Engineer: One methionine on this target has binder side chains from two helices gathered around it. The target is an LprI-like lysozyme inhibitor domain protein from Asticcacaulis, and the binder is a 79-residue minibinder.

Target sequence: MLRYLTLAIIVFSASEAAAQSPDCVNAMTQADMNICADRDYARADAELNRIYKQVRETLKPDAKATQLLITAQRQWIGFRDATCGLEAYPNTGGSMYGMVLTTCKTGLTDARTKDLTGILER

Starting binder: SEDIREFAKELEKLLDKKFEYGEKNEEIPEELRKKAKEMAKKYRKKGFSEELLKALEQFFEGKGPFKNLYKQYLKELRR

Backbone model:
Amino acid sequence: MLRYLTLAIIVFSASEAAAQSPDCVNAMTQADMNICADRDYARADAELNRIYKQVRETLKPDAKATQLLITAQRQWIGFRDATCGLEAYPNTGGSMYGMVLTTCKTGLTDARTKDLTGILER
Amino acid sequence: SEDIREFAKELEKLLDKKFEYGEKNEEIPEELRKKAKEMAKKYRKKGFSEELLKALEQFFEGKGPFKNLYKQYLKELRR
């Protein structure tokens, strides 16, 4: 009788506690600066997604308005990526590239959230 | 503009040096702080915004957030 080969599956949790505690005012390493920029983008992205869902719920009975929102958001994503790619282009291949790109995306994402919030207040 | 490309290269060099010390858990030497001040002086003469140049100096003094430095850099790119 062939006994099965038991492979011990070691699942490492993707939890990185160090990624959640750097001094974002006074970052001393590239890794800390990247963590802080990524966290700020994640904040902005989460807030945009929250507001977008609220707008979609507000428009839900109107299929035409809903489709216009979906199209606008898709096109805005393309605009964000292209605009920030252009602004980060002088830093291509250098240590500043990622930070410039992420900082640009965060700013555009916050601005988009402000625009979409205006729809909720009509 | 060619001035902003030159600025970006100089800034990258200073940042790379600062992070070398940070990886060793060491404070940056005074020479590096002086280079950041000299760089700010150079680009002030070229009409770069005071907000960017102060953010540069403050970051190398350990007093300003990296977010503000990159935010001001992006604003300078847009001018």

How do they meet?

Analyst: Every structure and outcome here is a computed prediction, with no laboratory measurement behind it. That methionine is the target's Met96. The binder's first helix brings Leu11, Glu12 and Leu15 against it, and the fourth adds Tyr70 and Tyr73. Further along, binder Phe19 rests near target Thr29, and binder Arg78 forms a salt bridge with target Glu87. Each mutant is compared with the reference, the best design so far.

Engineer: What do glutamate 12 to aspartate and lysine 67 to arginine do together?

Analyst: They are expected to hurt. Binder Glu12 lies against target Gly94 and Met96 and hydrogen-bonds to the backbone of Ser95 and Met96, while binder Lys67 pairs with target Asp40. The mutant has no reliable placement. Both charges are preserved, so reach or shape may matter, but neither substitution can be singled out.

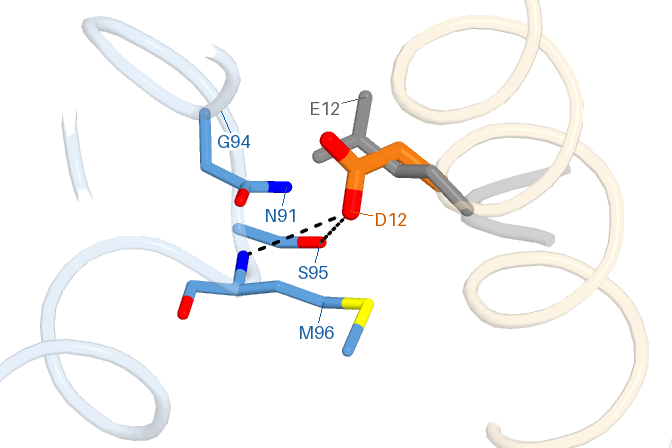
Glutamate 12 to aspartate near target Asn91, Gly94, Ser95 and Met96, with the old side chain gray, the new one orange and target residues blue. Throughout, dashed lines are the polar contacts of just the one model drawn; only those that persist from model to model count as bonds in the text.

Engineer: And glutamate 23 to arginine, in the loop after the first helix?

Analyst: That mutant is less likely to bind, by the model. Glu23 rests on target Thr29, and with arginine the binder's position becomes uncertain. The reversed charge or longer chain could be responsible.

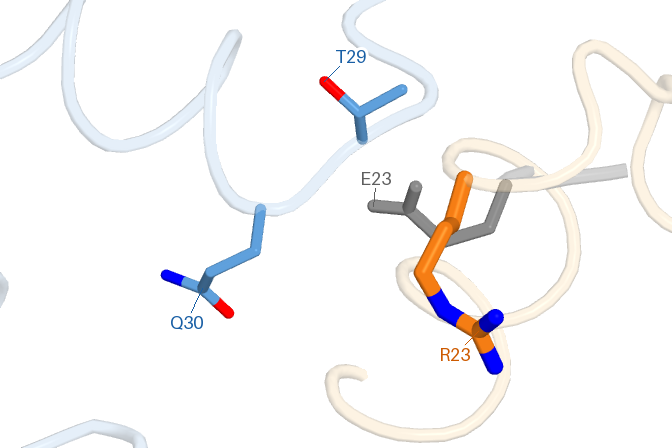
Glutamate 23 to arginine beside target Thr29 and Gln30.

Engineer: What about glutamate 23 to tyrosine?

Analyst: It is expected to hurt too. A bulky ring replaces the flexible acid beside target Thr29, and again no dependable arrangement emerges. Since tyrosine is neutral, positive charge cannot explain both results.

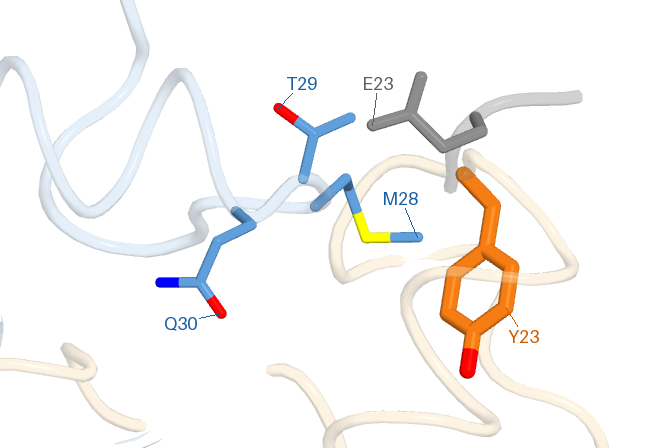
Glutamate 23 to tyrosine, laid onto the reference pose near target Met28, Thr29 and Gln30.

Engineer: How does glutamate 12 to alanine fare?

Analyst: By the model, it is far less likely to bind. A methyl group cannot make Glu12's hydrogen bonds to the target backbone at Ser95 and Met96, and the binder has no clear placement. This suggests that Glu12 anchors the first helix.

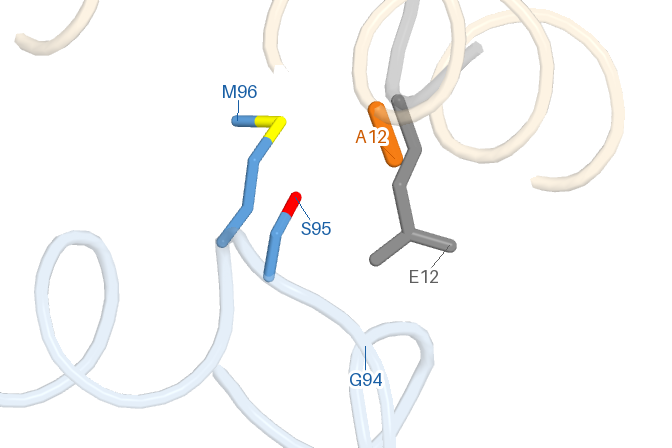
Glutamate 12 to alanine beside target Gly94, Ser95 and Met96.

Engineer: In the fourth helix, what comes of tyrosine 70 to phenylalanine?

Analyst: This is expected to help, and it becomes the reference. Tyr70 lies against target Met33, Met96, Met99, Val100 and Thr103; Phe70 concentrates on Met96, Met99 and Val100. That greasy patch may suit a ring with no hydroxyl to bury. Elsewhere, binder Ala8 meets target Pro90 and binder Glu12 gains a hydrogen bond to target Asn91, although Lys67 loses its salt bridge.

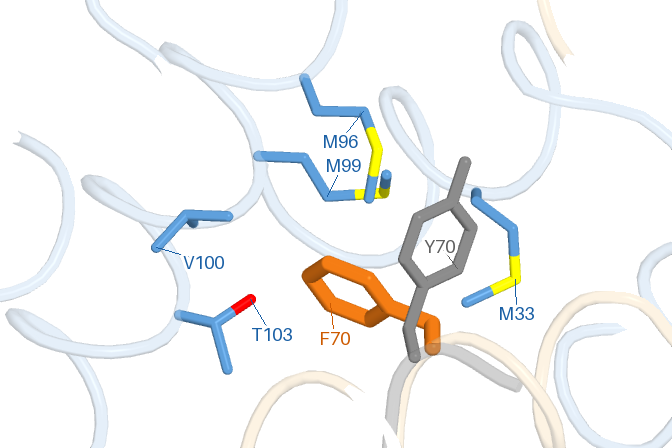
Tyrosine 70 to phenylalanine, with the old binder laid onto the new pose, among target Met33, Met96, Met99, Val100 and Thr103.

Engineer: From there, phenylalanine 70 to histidine?

Analyst: The predicted chance of binding is about the same, so Phe70 stays. The binder shifts, and His70 trades the greasy contacts for a hydrogen bond to target Glu87 and contact with Thr103. Binder Leu15 reaches target Met33 and Met99, while the hydrogen bonds to target Asn91 disappear. A polar ring seems workable when it finds a partner.

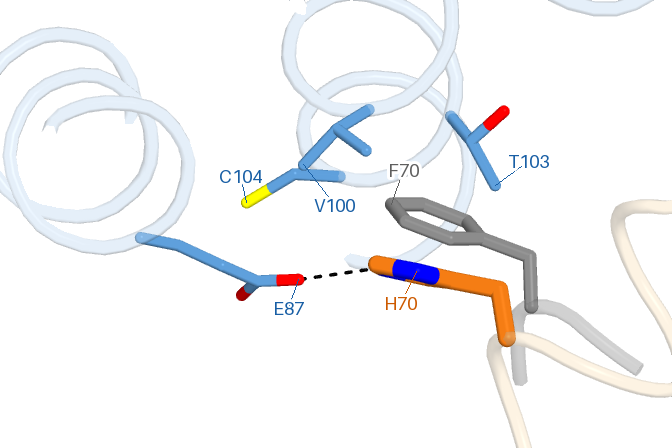
Phenylalanine 70 to histidine, with the old binder laid onto the new pose, near target Glu87, Val100, Thr103 and Cys104.

Engineer: What happens with glutamate 12 to threonine?

Analyst: It is expected to hurt badly. Glu12 now links target Asn91 and the Met96 backbone, whereas the mutant has no convincing fit. Threonine can form hydrogen bonds, but is probably too short to make these.

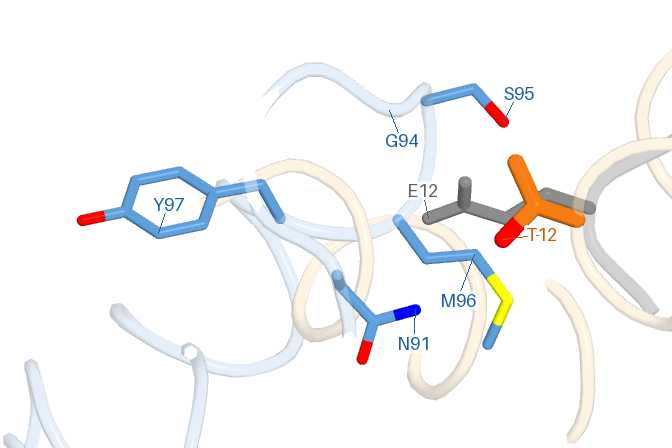
Glutamate 12 to threonine, laid onto the reference pose beside target Asn91 and Gly94 through Tyr97.

Engineer: And arginine 5 to tryptophan with glutamate 12 to glycine?

Analyst: The model makes this mutant much less likely to bind. Binder Arg5 normally leans on target Pro90, and glycine removes Glu12's side chain entirely. The placement becomes unreliable. That fits the other results at position 12, though the tryptophan's share is unknown.

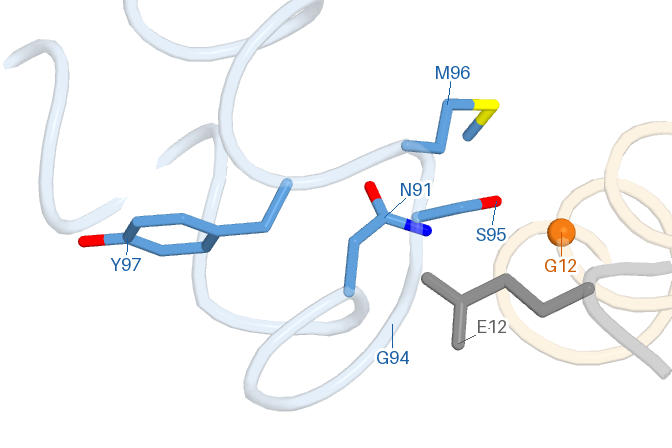
Glutamate 12 to glycine beside target Asn91 and Gly94 through Tyr97.

Engineer: What does proline 65 to tyrosine do, in the loop before the fourth helix?

Analyst: It is expected to hurt greatly. Pro65 has no lasting contact with the target, yet the mutant cannot be placed with confidence. Contacts do not explain this; perhaps proline's rigidity shapes the loop.

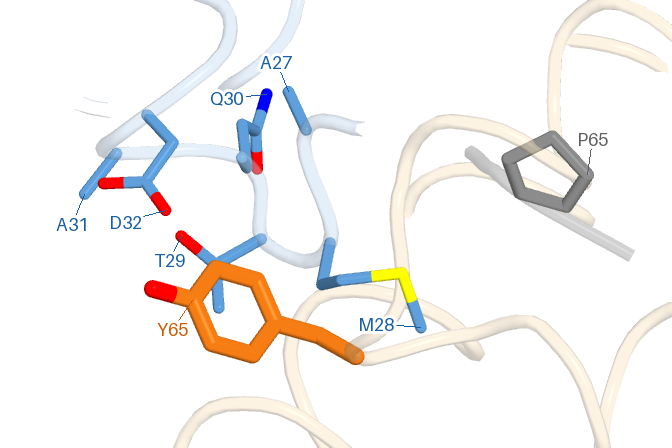
Proline 65 to tyrosine, laid onto the reference pose near target Ala27 through Asp32.

Engineer: How about alanine 8 to glycine with phenylalanine 70 to tyrosine?

Analyst: Binding becomes less likely, by the model. The binder shifts: Gly8 only grazes target Met96, where Ala8 rests on Pro90, and Tyr70 meets target Met96, Met99 and Thr103. Binder Glu12 and Tyr73 lose their hydrogen bonds to target Asn91, though the Lys67 salt bridge returns. This agrees with the earlier preference for phenylalanine, but glycine may also loosen the helix.

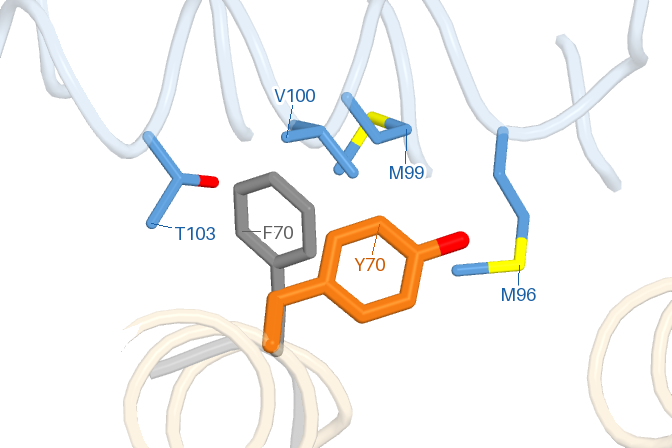
Phenylalanine 70 to tyrosine, with the old binder laid onto the new pose, near target Met96, Met99, Val100 and Thr103.

Engineer: And phenylalanine 70 to threonine with leucine 74 to valine?

Analyst: The pair is expected to hurt. Thr70 only brushes target Met99 and Thr103, and Val74 touches Thr103 and Cys104, where Leu74 covers Val100 and Thr103. Smaller side chains plausibly leave the patch underfilled, though their effects cannot be separated. The Lys67 salt bridge reappears without making up the difference.

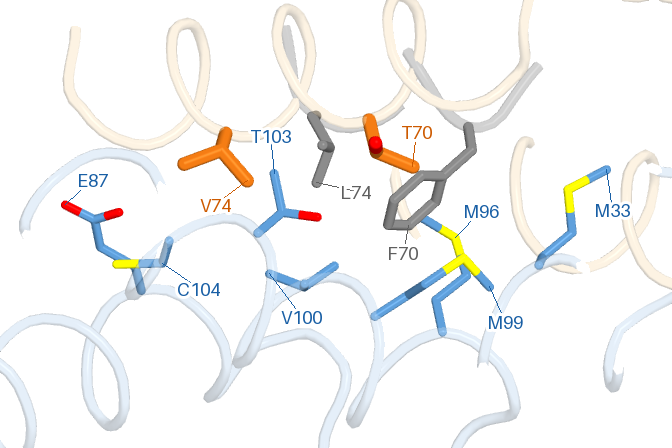
Phenylalanine 70 to threonine and leucine 74 to valine near target Met33, Glu87, Met96, Met99, Val100, Thr103 and Cys104.

Engineer: In the binder's loops, what about isoleucine 28 to valine with glycine 64 to leucine?

Analyst: This mutant is more likely to bind, by the model, and both substitutions enter the reference. Neither position holds a steady target contact before or after, so the interface offers no explanation. The effect may come through the binder's own shape, and could belong to either or both.

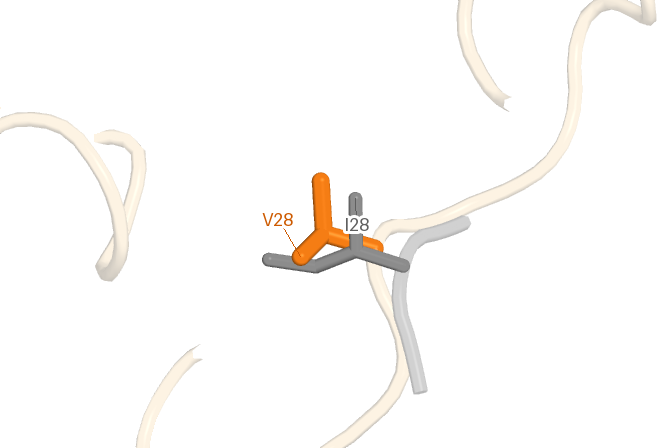
Isoleucine 28 to valine, with the old binder laid onto the new pose and no target residue close enough to draw.

Engineer: What follows from glutamate 12 to glutamine?

Analyst: It is expected to hurt. Gln12 keeps the hydrogen bonds to target Asn91 and the Met96 backbone, and still lies against Gly94 and Met96, so lost contacts are not the reason. The right length apparently preserves the arrangement, while a charged carboxylate may accept hydrogen bonds better than an amide.

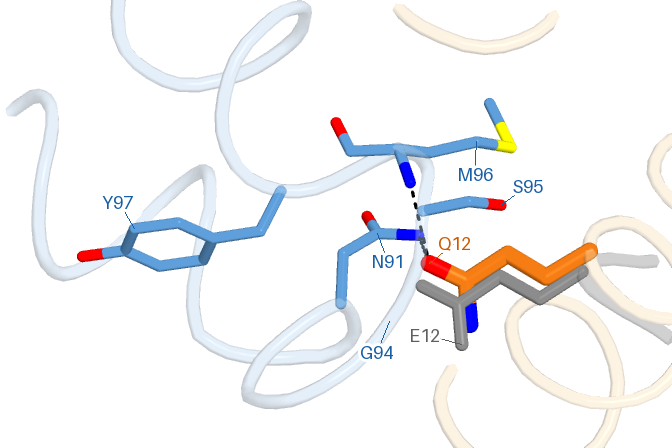
Glutamate 12 to glutamine beside target Asn91 and Gly94 through Tyr97.

Engineer: And leucine 15 to glutamine with arginine 78 to glutamine?

Analyst: Together they leave the binder far less likely to bind, by the model. Gln15 still touches target Met96 and adds a hydrogen bond to Gln30, but puts a polar group where leucine offers a greasy one. Gln78 reduces the salt bridge with target Glu87 to a hydrogen bond, and binder Leu77 loses contact with Glu87. Either substitution could carry the cost.

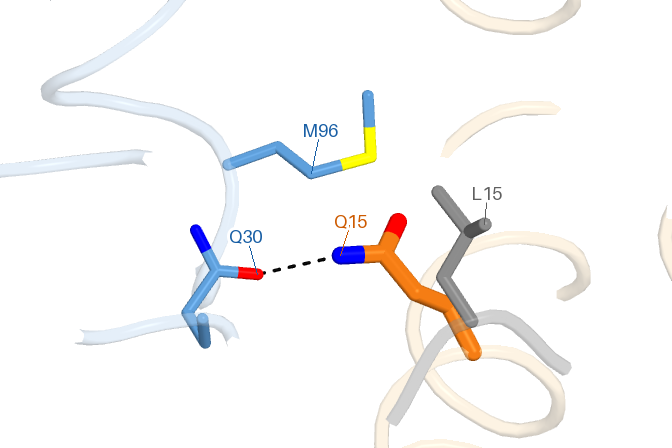
Leucine 15 to glutamine near target Gln30 and Met96.

Engineer: How does glutamate 23 to alanine compare?

Analyst: It is expected to make little difference, and the reference keeps Glu23. Alanine gives up the contact with target Thr29, so neither that contact nor the negative charge looks essential.

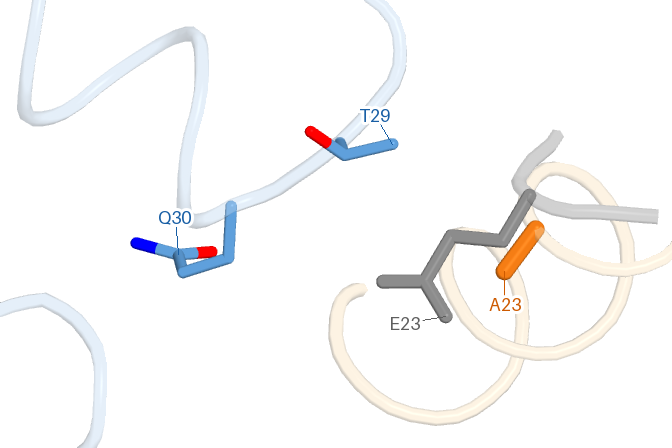
Glutamate 23 to alanine near target Thr29 and Gln30.

Engineer: What about glutamate 12 to arginine?

Analyst: The model expects it to hurt severely. Arg12 just skims target Gly93, Gly94 and Ser95, without the hydrogen bonds to Asn91 and Met96. Arginine donates hydrogen bonds, and this spot appears to want an acceptor.

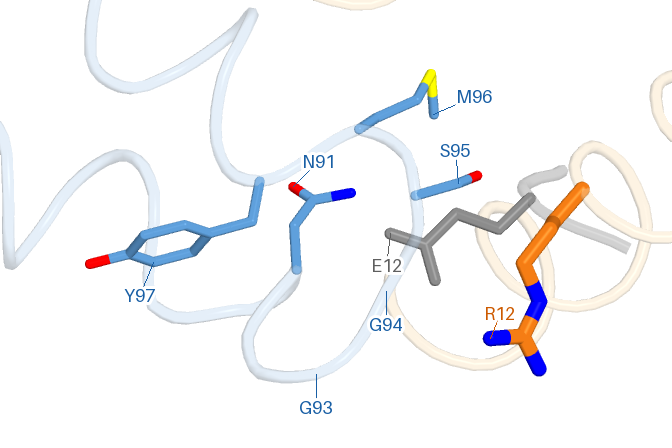
Glutamate 12 to arginine beside target Asn91 and Gly93 through Tyr97.

Engineer: And phenylalanine 19 to tryptophan, in the first helix?

Analyst: That is expected to help, and Trp19 joins the reference. Phe19 lies against target Met28, Thr29 and Met33; Trp19 rests on Thr29 and Gln30 and hydrogen-bonds to Gln30. Tryptophan combines a broad ring with an NH donor, which probably suits this partly polar surface.

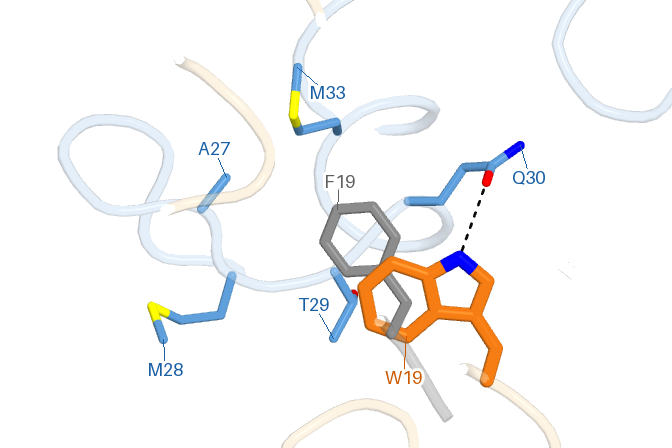
Phenylalanine 19 to tryptophan near target Ala27, Met28, Thr29, Gln30 and Met33.

Engineer: What does glutamate 23 to methionine do?

Analyst: By the model, binding is much less likely. The contact with target Thr29 goes, and binder Lys9 gains a hydrogen bond to the backbone of target Thr92. Alanine loses the same contact at no evident cost, so the contacts leave this unexplained. The position may tolerate large side chains other than glutamate poorly.

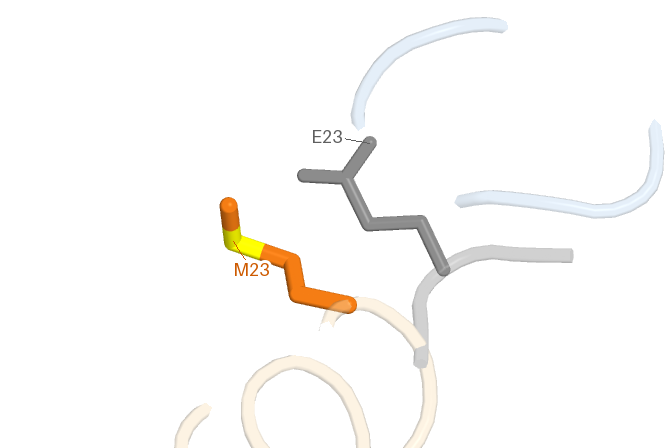
Glutamate 23 to methionine, with the old binder laid onto the new pose and no target residue close enough to draw.

Engineer: Which design comes out best overall?

Analyst: The one carrying tyrosine 70 to phenylalanine, isoleucine 28 to valine, glycine 64 to leucine and phenylalanine 19 to tryptophan. By the model, it is far more likely to bind than the starting design, and its interface is predicted with confidence.

Final binder: SEDIREFAKELEKLLDKKWEYGEKNEEVPEELRKKAKEMAKKYRKKGFSEELLKALEQFFEGKLPFKNLFKQYLKELRR

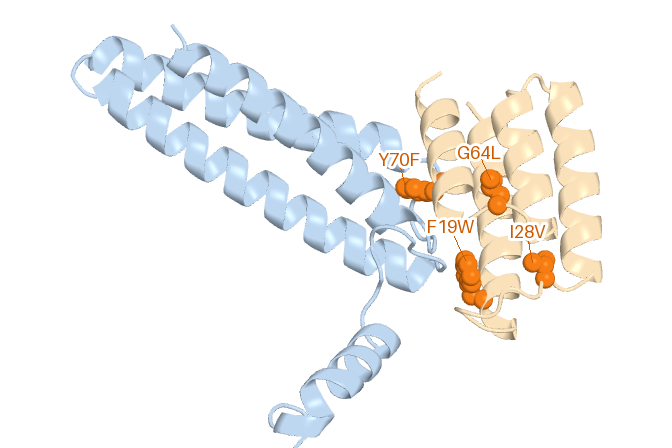
The whole final complex, with the target pale blue, the binder pale orange and side chains that differ from the start as orange spheres.

Engineer: So what does this target want from a binder?

Analyst: The predictions favor glutamate at binder position 12, hydrogen-bonding to target Asn91 and the backbone of Ser95 and Met96. They favor a ring at 70, with phenylalanine covering the patch around target Met96, Met99 and Val100, and histidine about equal in a shifted arrangement. At 19 they favor tryptophan, which both rests on target Gln30 and hydrogen-bonds to it.

Binder Leu11, Leu15, Tyr73 and Leu74 complete the nonpolar cover, and Arg78 pairs with target Glu87, though none is tested alone. Val28 and Leu64 are favored as a pair. The predictions argue against shortening, neutralizing or reversing the charge of Glu12, shrinking 70 and 74 together, putting glutamine at both 15 and 78, placing arginine, tyrosine or methionine at 23, and replacing Pro65 with tyrosine.